Q: The target is an HD domain-containing protein from Bacillota, or possibly one domain of it.

Target sequence: MEQKMEQENLQGKERRRNVLQEIWEHPLYAEAYRQLQEAEQGRKFCCHSAEHFLDVARIAYIQNLEERLGIRREVLYTAALLHDIGKALQYKERIPHEIASAEIAGTILNDLGDEFSKEEKAAILQAIRGHRSSRNGQTDLERLLYESDKKSRLCFICPAEAECNWEQAKKNMEVDR

Starting minibinder: SSIDLMARIARSIYRGAMRAYGAKGDTRRMRRVRRRFLRAMEREGREHPSELLQEFIAEIRSQ

Backbone model:
């Protein structure tokens, strides 16, 4: 009895809700992502794929652990997955991508039910809206998202580096994490 | 309002998807997109009154 209950508890724990997969499959996310890939087809500069989003998440989570900030993994990964999802709207509709991304994210977060607290949802949306710039009064999540987005660019192997207009002092020209 | 901006964004995404799948004749994907967007927008509309959102819901239902 106790061993079966322990095995079932461990299996339930291991098969817990995969909120990242639910976000990935959400209709707003899926179609916004598809249109983003279409809009960036053939682009020679930094693109915004799931690989980029997950790199940002991993870099942010590493820094969260090193600084002992205590931000939950699902919060950081969700913020990273959502932070640029609205960028196709910037290309097509001239809506700033952080605004479009925050609106898409808000709808998705509400559809996830109670996975995130009200405070966590607000923090995620604030970080998405503020991820374009460093500023006074940033939350830790907001700062990590901004910094990790910048660190995710592999300028030292980018074939378009010489043509890239990103400020030279900001380019990641050395291997670092 | 925030709900109106969300509705405009969701409508843009929806119409883009329908245009792309329609151009390919992919009626299966069009029906799936329509059904899933309708459910999501109806959920948002229960929590927030918005004439724009209700207009979008009516657009989806008419197709």
């Amino acid at each position: 009895m106790e061993q079966k209950m322990e095995q079932e508890n461990l299996q339930g724990k291991e098969r817990r809700r995969n909120v990242l997969q639910e976000i990935w499959e959400h209709p707003l996310y899926a179609e916004a992502y598809r249109q983003l890939q279409e809009a960036e087809q053939g682009r020679k500069f930094c693109c915004h794929s799931a690989e980029h989003f997950l790199d940002v998440a991993r870099i942010a989570y590493i820094q969260n652990l090193e600084e002992r900030l205590g931000i939950r993994r699902e919060v950081l990964y969700t913020a990273a997955l959502l932070h640029d999802i609205g960028k196709a709207l910037q290309y097509k509709e001239r809506i700033p991508h952080e605004i479009a991304s925050a609106e898409i994210a808000g709808t998705i977060l509400n559809d996830l039910g109670d996975e995130f607290s009200k405070e966590e949802k607000a923090a995620i949306l604030q970080a998405i809206r503020g991820h374009r710039s460093s500023r006074n009064g940033q939350t830790d999540l907001e700062r990590l998202l901004y910094e990790s987005d910048k660190k995710s660019r592999l300028c030292f192997i980018c074939p378009a580096e010489a043509e890239c207009n990103w400020e030279q002092a900001k380019k990641n020209m050395e291997v670092d994490r | 309002s925030s709900i109106d901006l969300m509705a405009r964004i969701a409508r843009s995404i929806y119409r883009g998807a329908m245009r792309a799948y329609g151009a390919k004749g992919d009626t299966r994907r069009m029906r799936r997109v329509r059904r899933r967007f309708l459910r999501a927008m109806e959920r948002e509309g229960r929590e927030h009154p918005s004439e724009l959102l209700q207009e979008f819901i009516a657009e989806i239902r008419s197709q």

A: All structures and binding changes described here are computational predictions, not experimental observations.

Q: The first round is p.Ile13Trp. In the binder's first helix, Ile13 rests against target Glu31, Ala32, Leu89 and Ile104, with a backbone hydrogen bond to Gln35. What happens?

A: Predicted affinity falls sharply, and no reliable binding arrangement emerges. Tryptophan is probably too bulky for this largely nonpolar patch. The starting sequence remains the working design.

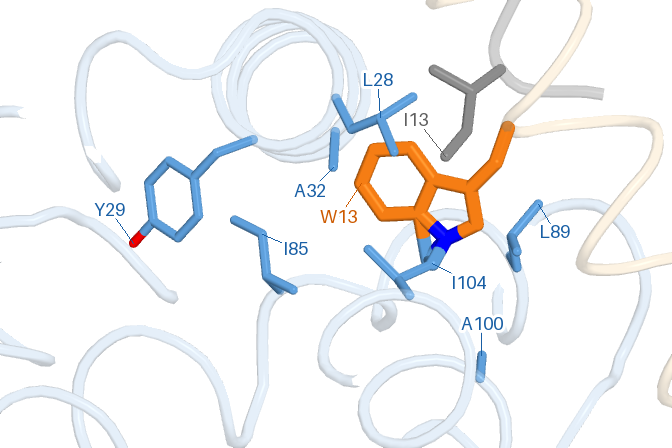
The p.Ile13Trp site near target Ala32, Leu89 and Ile104, with the old side chain gray, the new one orange and target residues blue. Here and below, any dashes link polar atoms that lie close in one sampled model; only those that persist from model to model count as bonds in the text.

Q: In the second helix, Arg36 lies against target Pro27 and hydrogen-bonds to the backbone of Glu25. What does p.Arg36Met do?

A: It is expected to enhance affinity, and it enters the working design. Methionine keeps the Pro27 contact without the hydrogen bond, and an uncharged, greasy chain may suit the proline ring better. Binder Glu44 also trades its position near target Thr107 and Asp111 for a hydrogen bond to Asn110, which may contribute, while binder Phe37 loses contact with Glu31.

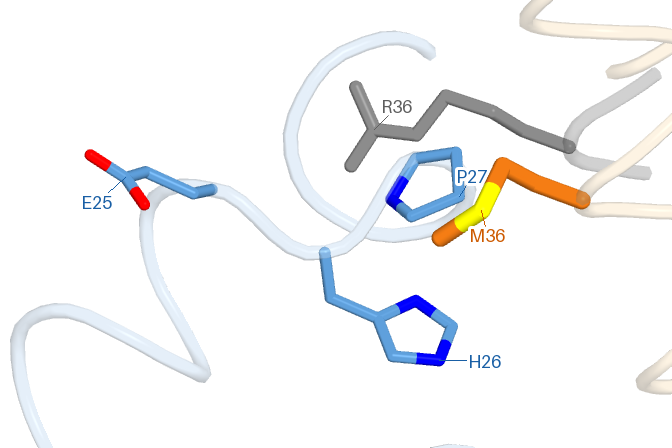
The p.Arg36Met site with target Glu25, His26 and Pro27.

Q: Ile9, in the first helix, nestles among target Leu89, Ala100, Glu103 and Ile104. How does p.Ile9Asn fare?

A: It is a far poorer predicted binder, with no dependable placement on the target. A polar amide is likely a bad match for these mostly hydrophobic neighbors.

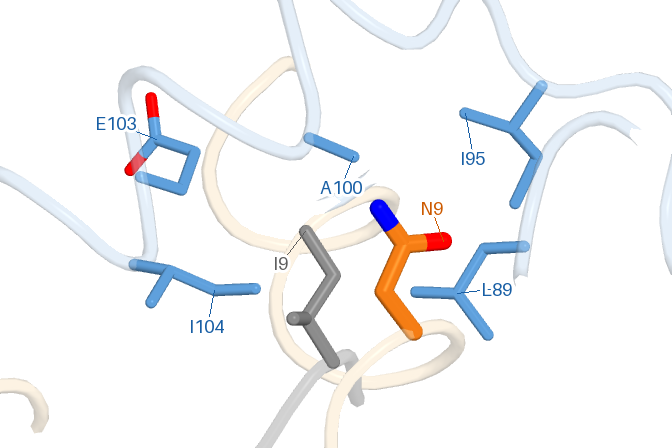
The p.Ile9Asn site with target Leu89, Ala100, Glu103 and Ile104.

Q: Further along that helix, Gly16 only grazes target Arg34 and Gln35. What about p.Gly16Leu?

A: Predicted affinity is essentially unchanged, so glycine stays. Leucine reaches target Leu28, Glu31, Ala32 and Ile104, but the binder sits differently, so these contacts seem to replace the earlier fit rather than add to it.

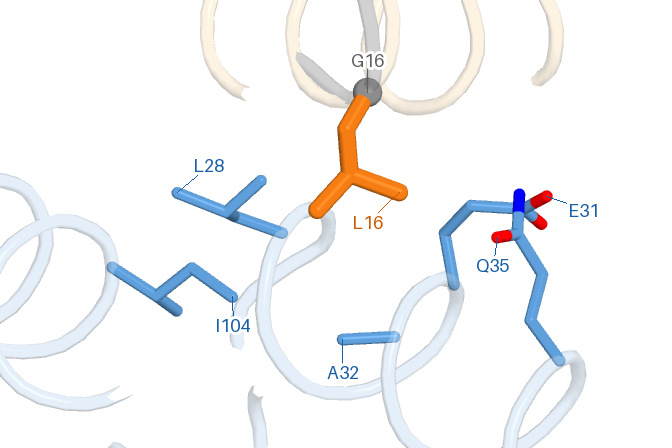
The p.Gly16Leu site with target Leu28, Glu31, Ala32 and Ile104, the earlier binder overlaid on the new pose.

Q: Met41, in the second helix, makes marginal contact with target Thr107. What follows from p.Met41Asn?

A: The variant is expected to be a weaker binder. Asparagine finds no lasting partner, and the binder shifts. Its Tyr21 and Arg29 meet target Pro27, while its Leu5 leaves Glu103 and its Ile9 leaves Leu89 and Ile104. Methionine may help by supporting the binder's own helices.

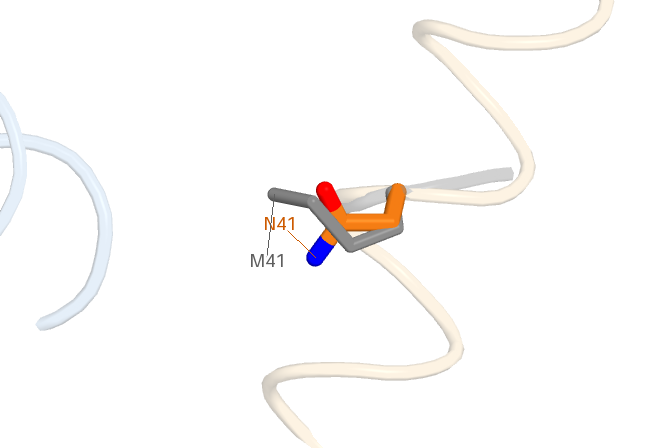
The p.Met41Asn site, with the earlier binder overlaid on the new pose and no target residue near enough to draw.

Q: Val33, also in the second helix, leans on target Glu31. And p.Val33Phe?

A: It is expected to reduce affinity greatly. Phenylalanine still touches Glu31, and binder Glu44 regains target Thr107. However, binder Tyr21 loses both its hydrogen bond and its packing with Glu31, and binder Ile13 loses Ala32. The ring probably crowds Tyr21 out.

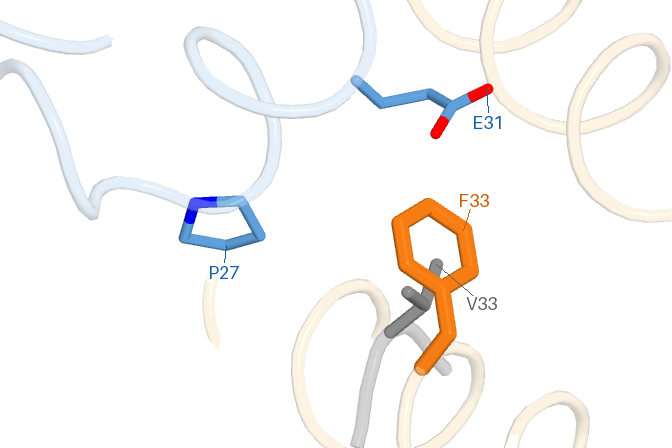
The p.Val33Phe site with target Pro27 and Glu31.

Q: The next round is p.Ile9Leu, at the isoleucine among target Leu89, Ala100, Glu103 and Ile104. How does it compare with the working design?

A: Predicted affinity drops steeply. Leucine keeps those contacts except Ala100, but the binder slides. Its Arg8 meets target Glu93 and Ile95, its Ser12 swaps Glu93 for Gln35, and its Ile13 loses Glu31 and Gln35. Taken with asparagine, this suggests that the site needs isoleucine's shape as well as its hydrophobicity.

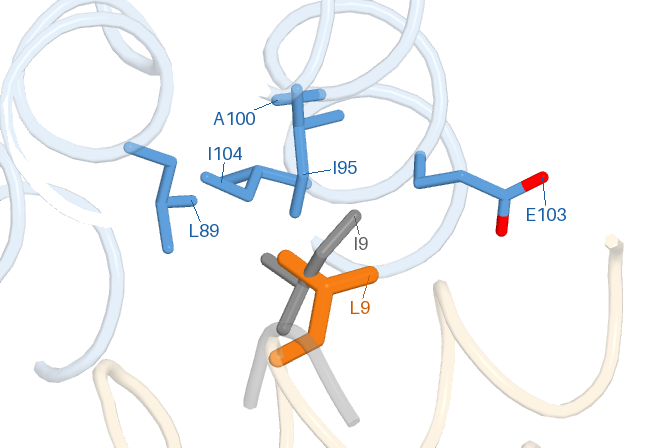
The p.Ile9Leu site with target Leu89, Ala100, Glu103 and Ile104.

Q: Glu44, in the second helix, currently hydrogen-bonds to target Asn110. What is the effect of p.Glu44Tyr?

A: The result is expected to be a much weaker binder. Tyrosine only brushes Asn110. The lost bond alone may not account for so large a change, and the rigid ring possibly fits this spot badly.

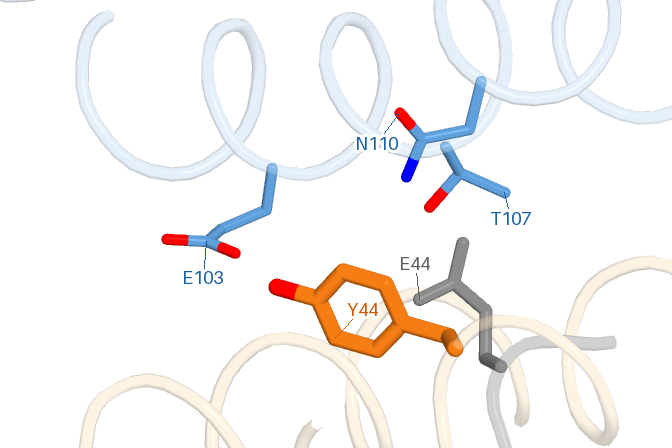
The p.Glu44Tyr site with target Glu103, Thr107 and Asn110.

Q: Ala20, in the first helix, sits just within reach of target Arg34. What comes of p.Ala20Gln?

A: Predicted affinity falls a long way, and the complex has no trustworthy arrangement. Alanine's faint contact offers no explanation.

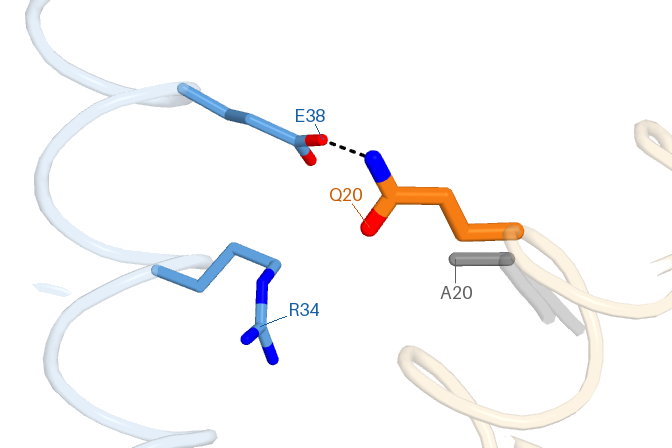
The p.Ala20Gln site with target Arg34 and Glu38.

Q: In the working design, Ile13 touches target Leu28 as well as Glu31, Ala32, Gln35, Leu89 and Ile104. What does p.Ile13Gly give?

A: A poorer predicted binder. Glycine merely skims target Pro27 and Glu31. The binder moves, forming a salt bridge from its Arg8 to target Glu93, while its Ile9 loses Ala100 and Glu103. Removing the side chain presumably empties the patch that tryptophan overfills, and glycine may also loosen the helix.

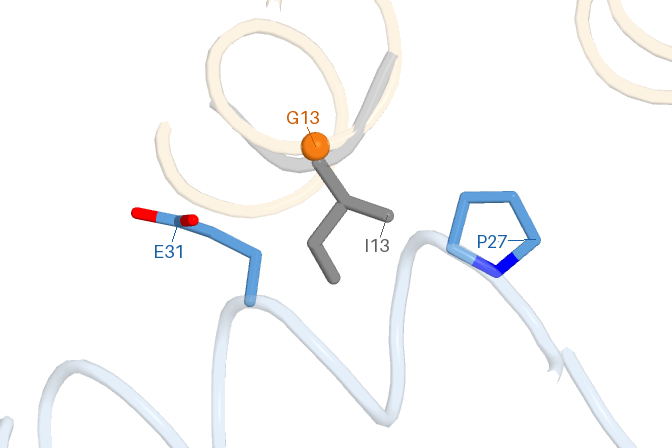
The p.Ile13Gly site with target Pro27 and Glu31, the earlier binder overlaid on the new pose.

Q: Its neighbor Ser12 hydrogen-bonds to target Glu93. How does p.Ser12Asp turn out?

A: It is expected to reduce affinity. Aspartate touches target Leu89 and forms a salt bridge with Lys92, but it puts a negative charge beside Glu93. That repulsion and the lost hydrogen bond probably outweigh the bridge.

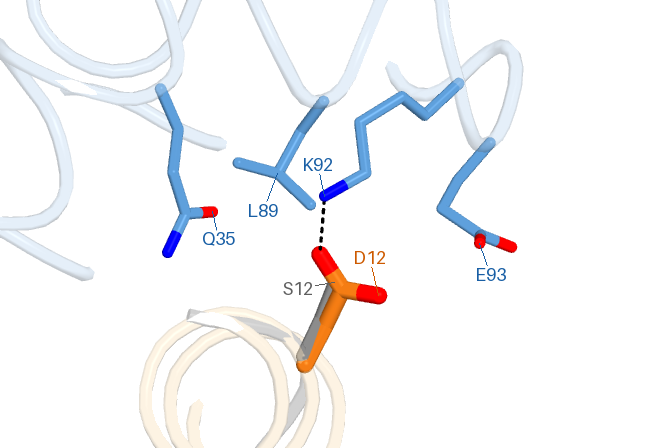
The p.Ser12Asp site with target Leu89, Lys92 and Glu93.

Q: Ala17, in the first helix, rests on target Glu31. What about p.Ala17Pro?

A: Predicted affinity falls. Proline contacts target Leu28 and Glu31, with the binder in another orientation. Lacking a backbone amide hydrogen, proline likely distorts the helix.

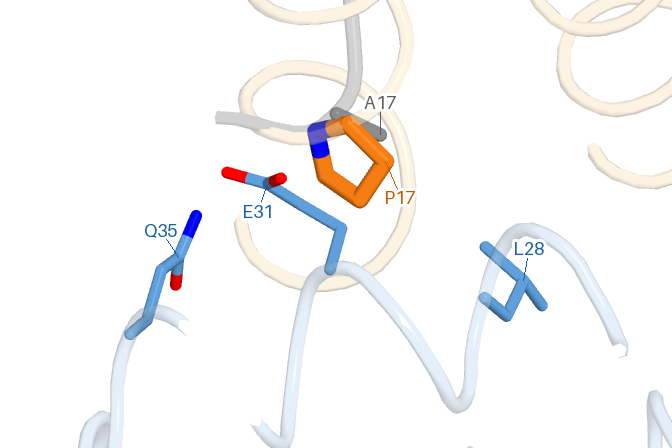
The p.Ala17Pro site with target Leu28, Glu31 and Gln35, the earlier binder overlaid on the new pose.

Q: Back at Gly16, lightly touching target Arg34 and Gln35, what does p.Gly16Ala do?

A: It makes a far poorer predicted binder. Alanine has the same faint contacts, and binder Arg19 even moves away from the like-charged target Lys92, so the contacts do not explain the loss. A simple size limit is doubtful too, since leucine is tolerated, albeit in another pose.

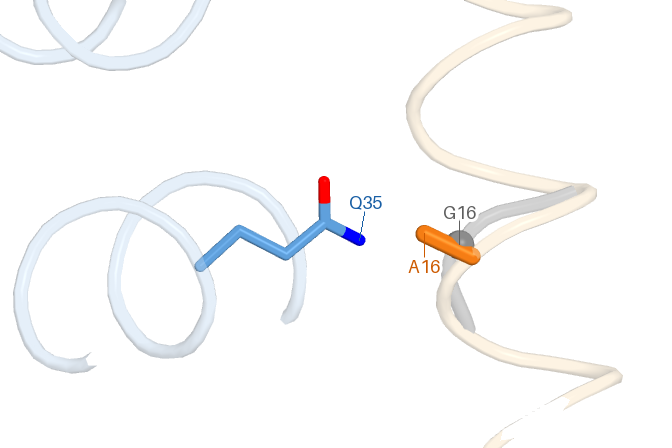
The p.Gly16Ala site with target Gln35.

Q: Next comes p.Glu44Gln, at the glutamate bonded to target Asn110. What is the prediction?

A: Predicted affinity rises, and the substitution joins p.Arg36Met in the working design. Glutamine gives up the Asn110 bond and settles against target Thr107. Elsewhere, binder Ser12 engages target Lys92 and packs against Glu93, binder Tyr21 gains a hydrogen bond to Arg34, and binder Ile13 loses Leu28. Glutamine probably helps by removing a negative charge near target Asp111 while staying slim and flexible, unlike tyrosine.

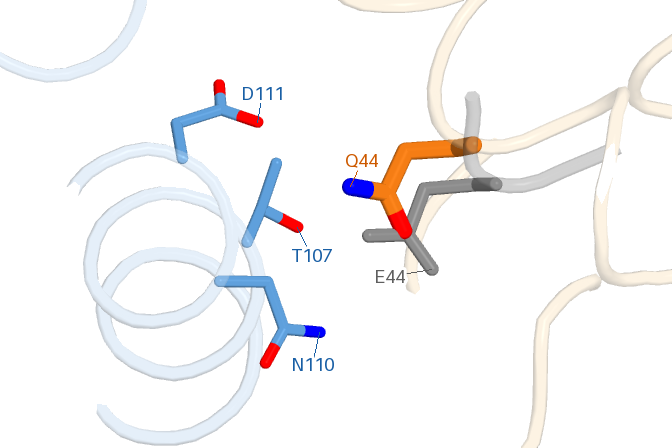
The p.Glu44Gln site with target Thr107, Asn110 and Asp111.

Q: One helical turn earlier, Ala40 scarcely reaches target Asp111. How does p.Ala40Val compare?

A: It is expected to be a stronger binder, so valine is carried forward as well. It lies against target His26, and its extra methyl groups plausibly fill a small gap without disturbing other contacts.

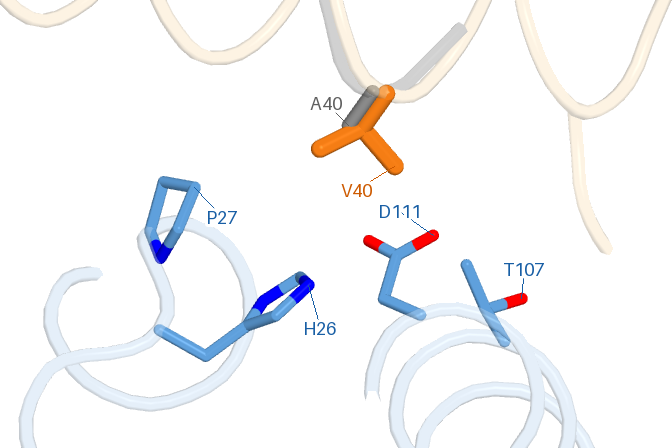
The p.Ala40Val site with target His26, Pro27, Thr107 and Asp111.

Q: Returning to Ala20 and its slight contact with target Arg34, what happens with p.Ala20Asp?

A: Predicted affinity holds about level, and alanine stays. Aspartate presses against Arg34 and forms a salt bridge with it, but also approaches the negative target Glu38. Attraction and repulsion may cancel. Why glutamine fares so much worse remains unclear.

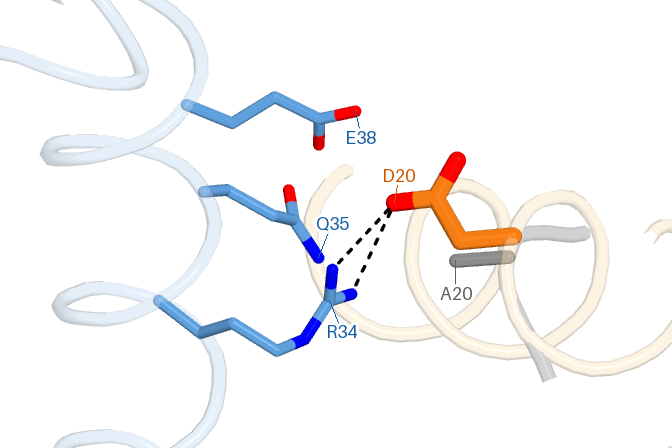
The p.Ala20Asp site with target Arg34, Gln35 and Glu38.

Q: Near the start of the first helix, Leu5 lies along target Glu103. What is the outcome of p.Leu5Lys?

A: It is expected to reduce affinity severely. Lysine does not pair with Glu103 and instead touches target Tyr91, with the binder docked differently. Leucine's nonpolar packing probably helps seat this end of the helix.

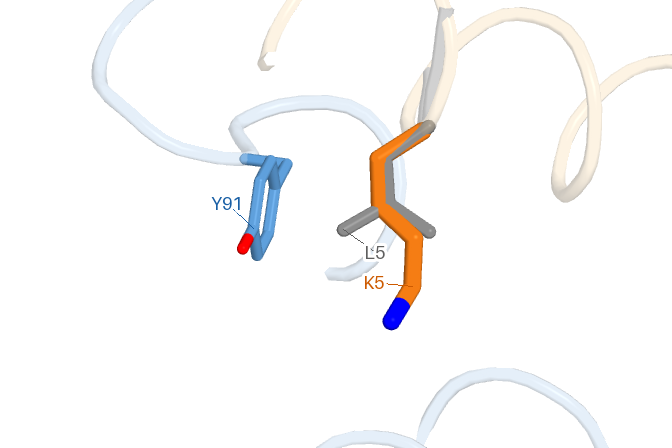
The p.Leu5Lys site with target Tyr91, the earlier binder overlaid on the new pose.

Q: Ile13 now contacts target Glu31, Ala32, Leu89 and Ile104, with its backbone bonded to Gln35. What about p.Ile13Val?

A: The variant is a poorer predicted binder. Valine keeps Glu31, Ala32 and the Gln35 bond and picks up Leu28, but loses Leu89 and Ile104. It seems too short to span the patch, making isoleucine the best fit of those tried.

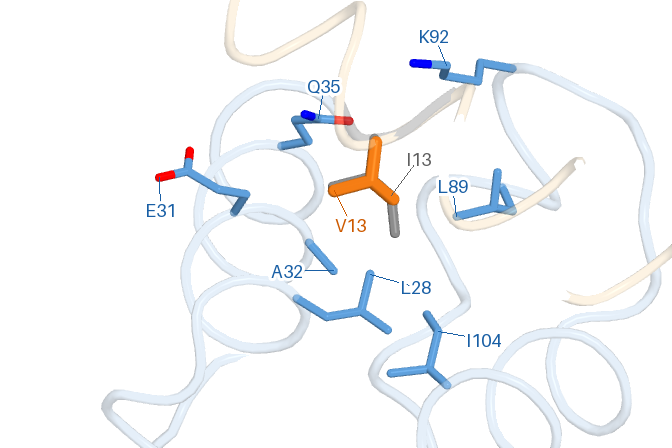
The p.Ile13Val site with target Leu28, Glu31, Ala32, Leu89 and Ile104.

Q: Which design comes out best overall?

A: The one carrying p.Arg36Met, p.Ala40Val and p.Glu44Gln. It is expected to be a much stronger binder than the starting design, and its interface is modelled with confidence.

Final sequence: SSIDLMARIARSIYRGAMRAYGAKGDTRRMRRVRRMFLRVMERQGREHPSELLQEFIAEIRSQ

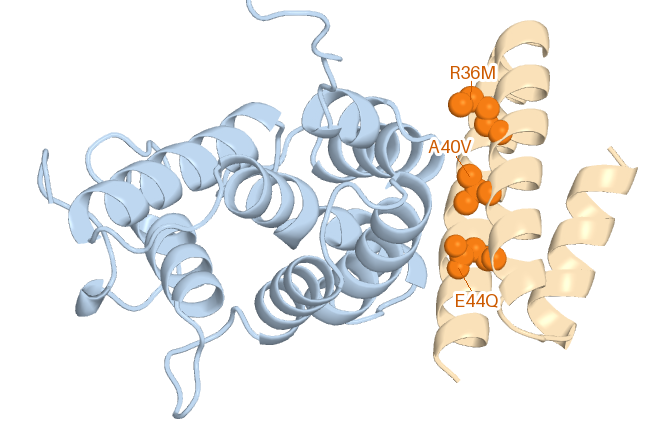
The whole final complex, with the target pale blue, the binder pale orange and the side chains that differ from the start as orange spheres.

Q: What does this target want from a binder?

A: In the first helix, the predictions favor isoleucine at positions 9 and 13, covering target Ala32, Leu89, Ala100 and Ile104. They also favor leucine at 5 against target Glu103 and neutral serine at 12 beside Lys92 and Glu93. Binder Ala17, Tyr21 and Val33 gather around target Glu31, with the tyrosine hydrogen-bonding to it and to Arg34.

In the second helix, they favor nonpolar side chains by target His26 and Pro27, namely methionine at 36 and valine at 40, and uncharged glutamine at 44 against Thr107. Binder Phe37 on target Pro27, Leu28 and Glu31, Arg43 paired with Asp111, and Ser2 bonded to Glu103 also take part, though they are not varied here.

The predictions argue against bulky rings at 13, 33 and 44, smaller residues at 13, leucine at 9, proline at 17, and polar replacements at 5, 9 and 41. Even lightly touching positions call for care, as alanine at 16 and glutamine at 20 show. Acidic residues near the target's own carboxylates bring no predicted gain, even when they form a salt bridge.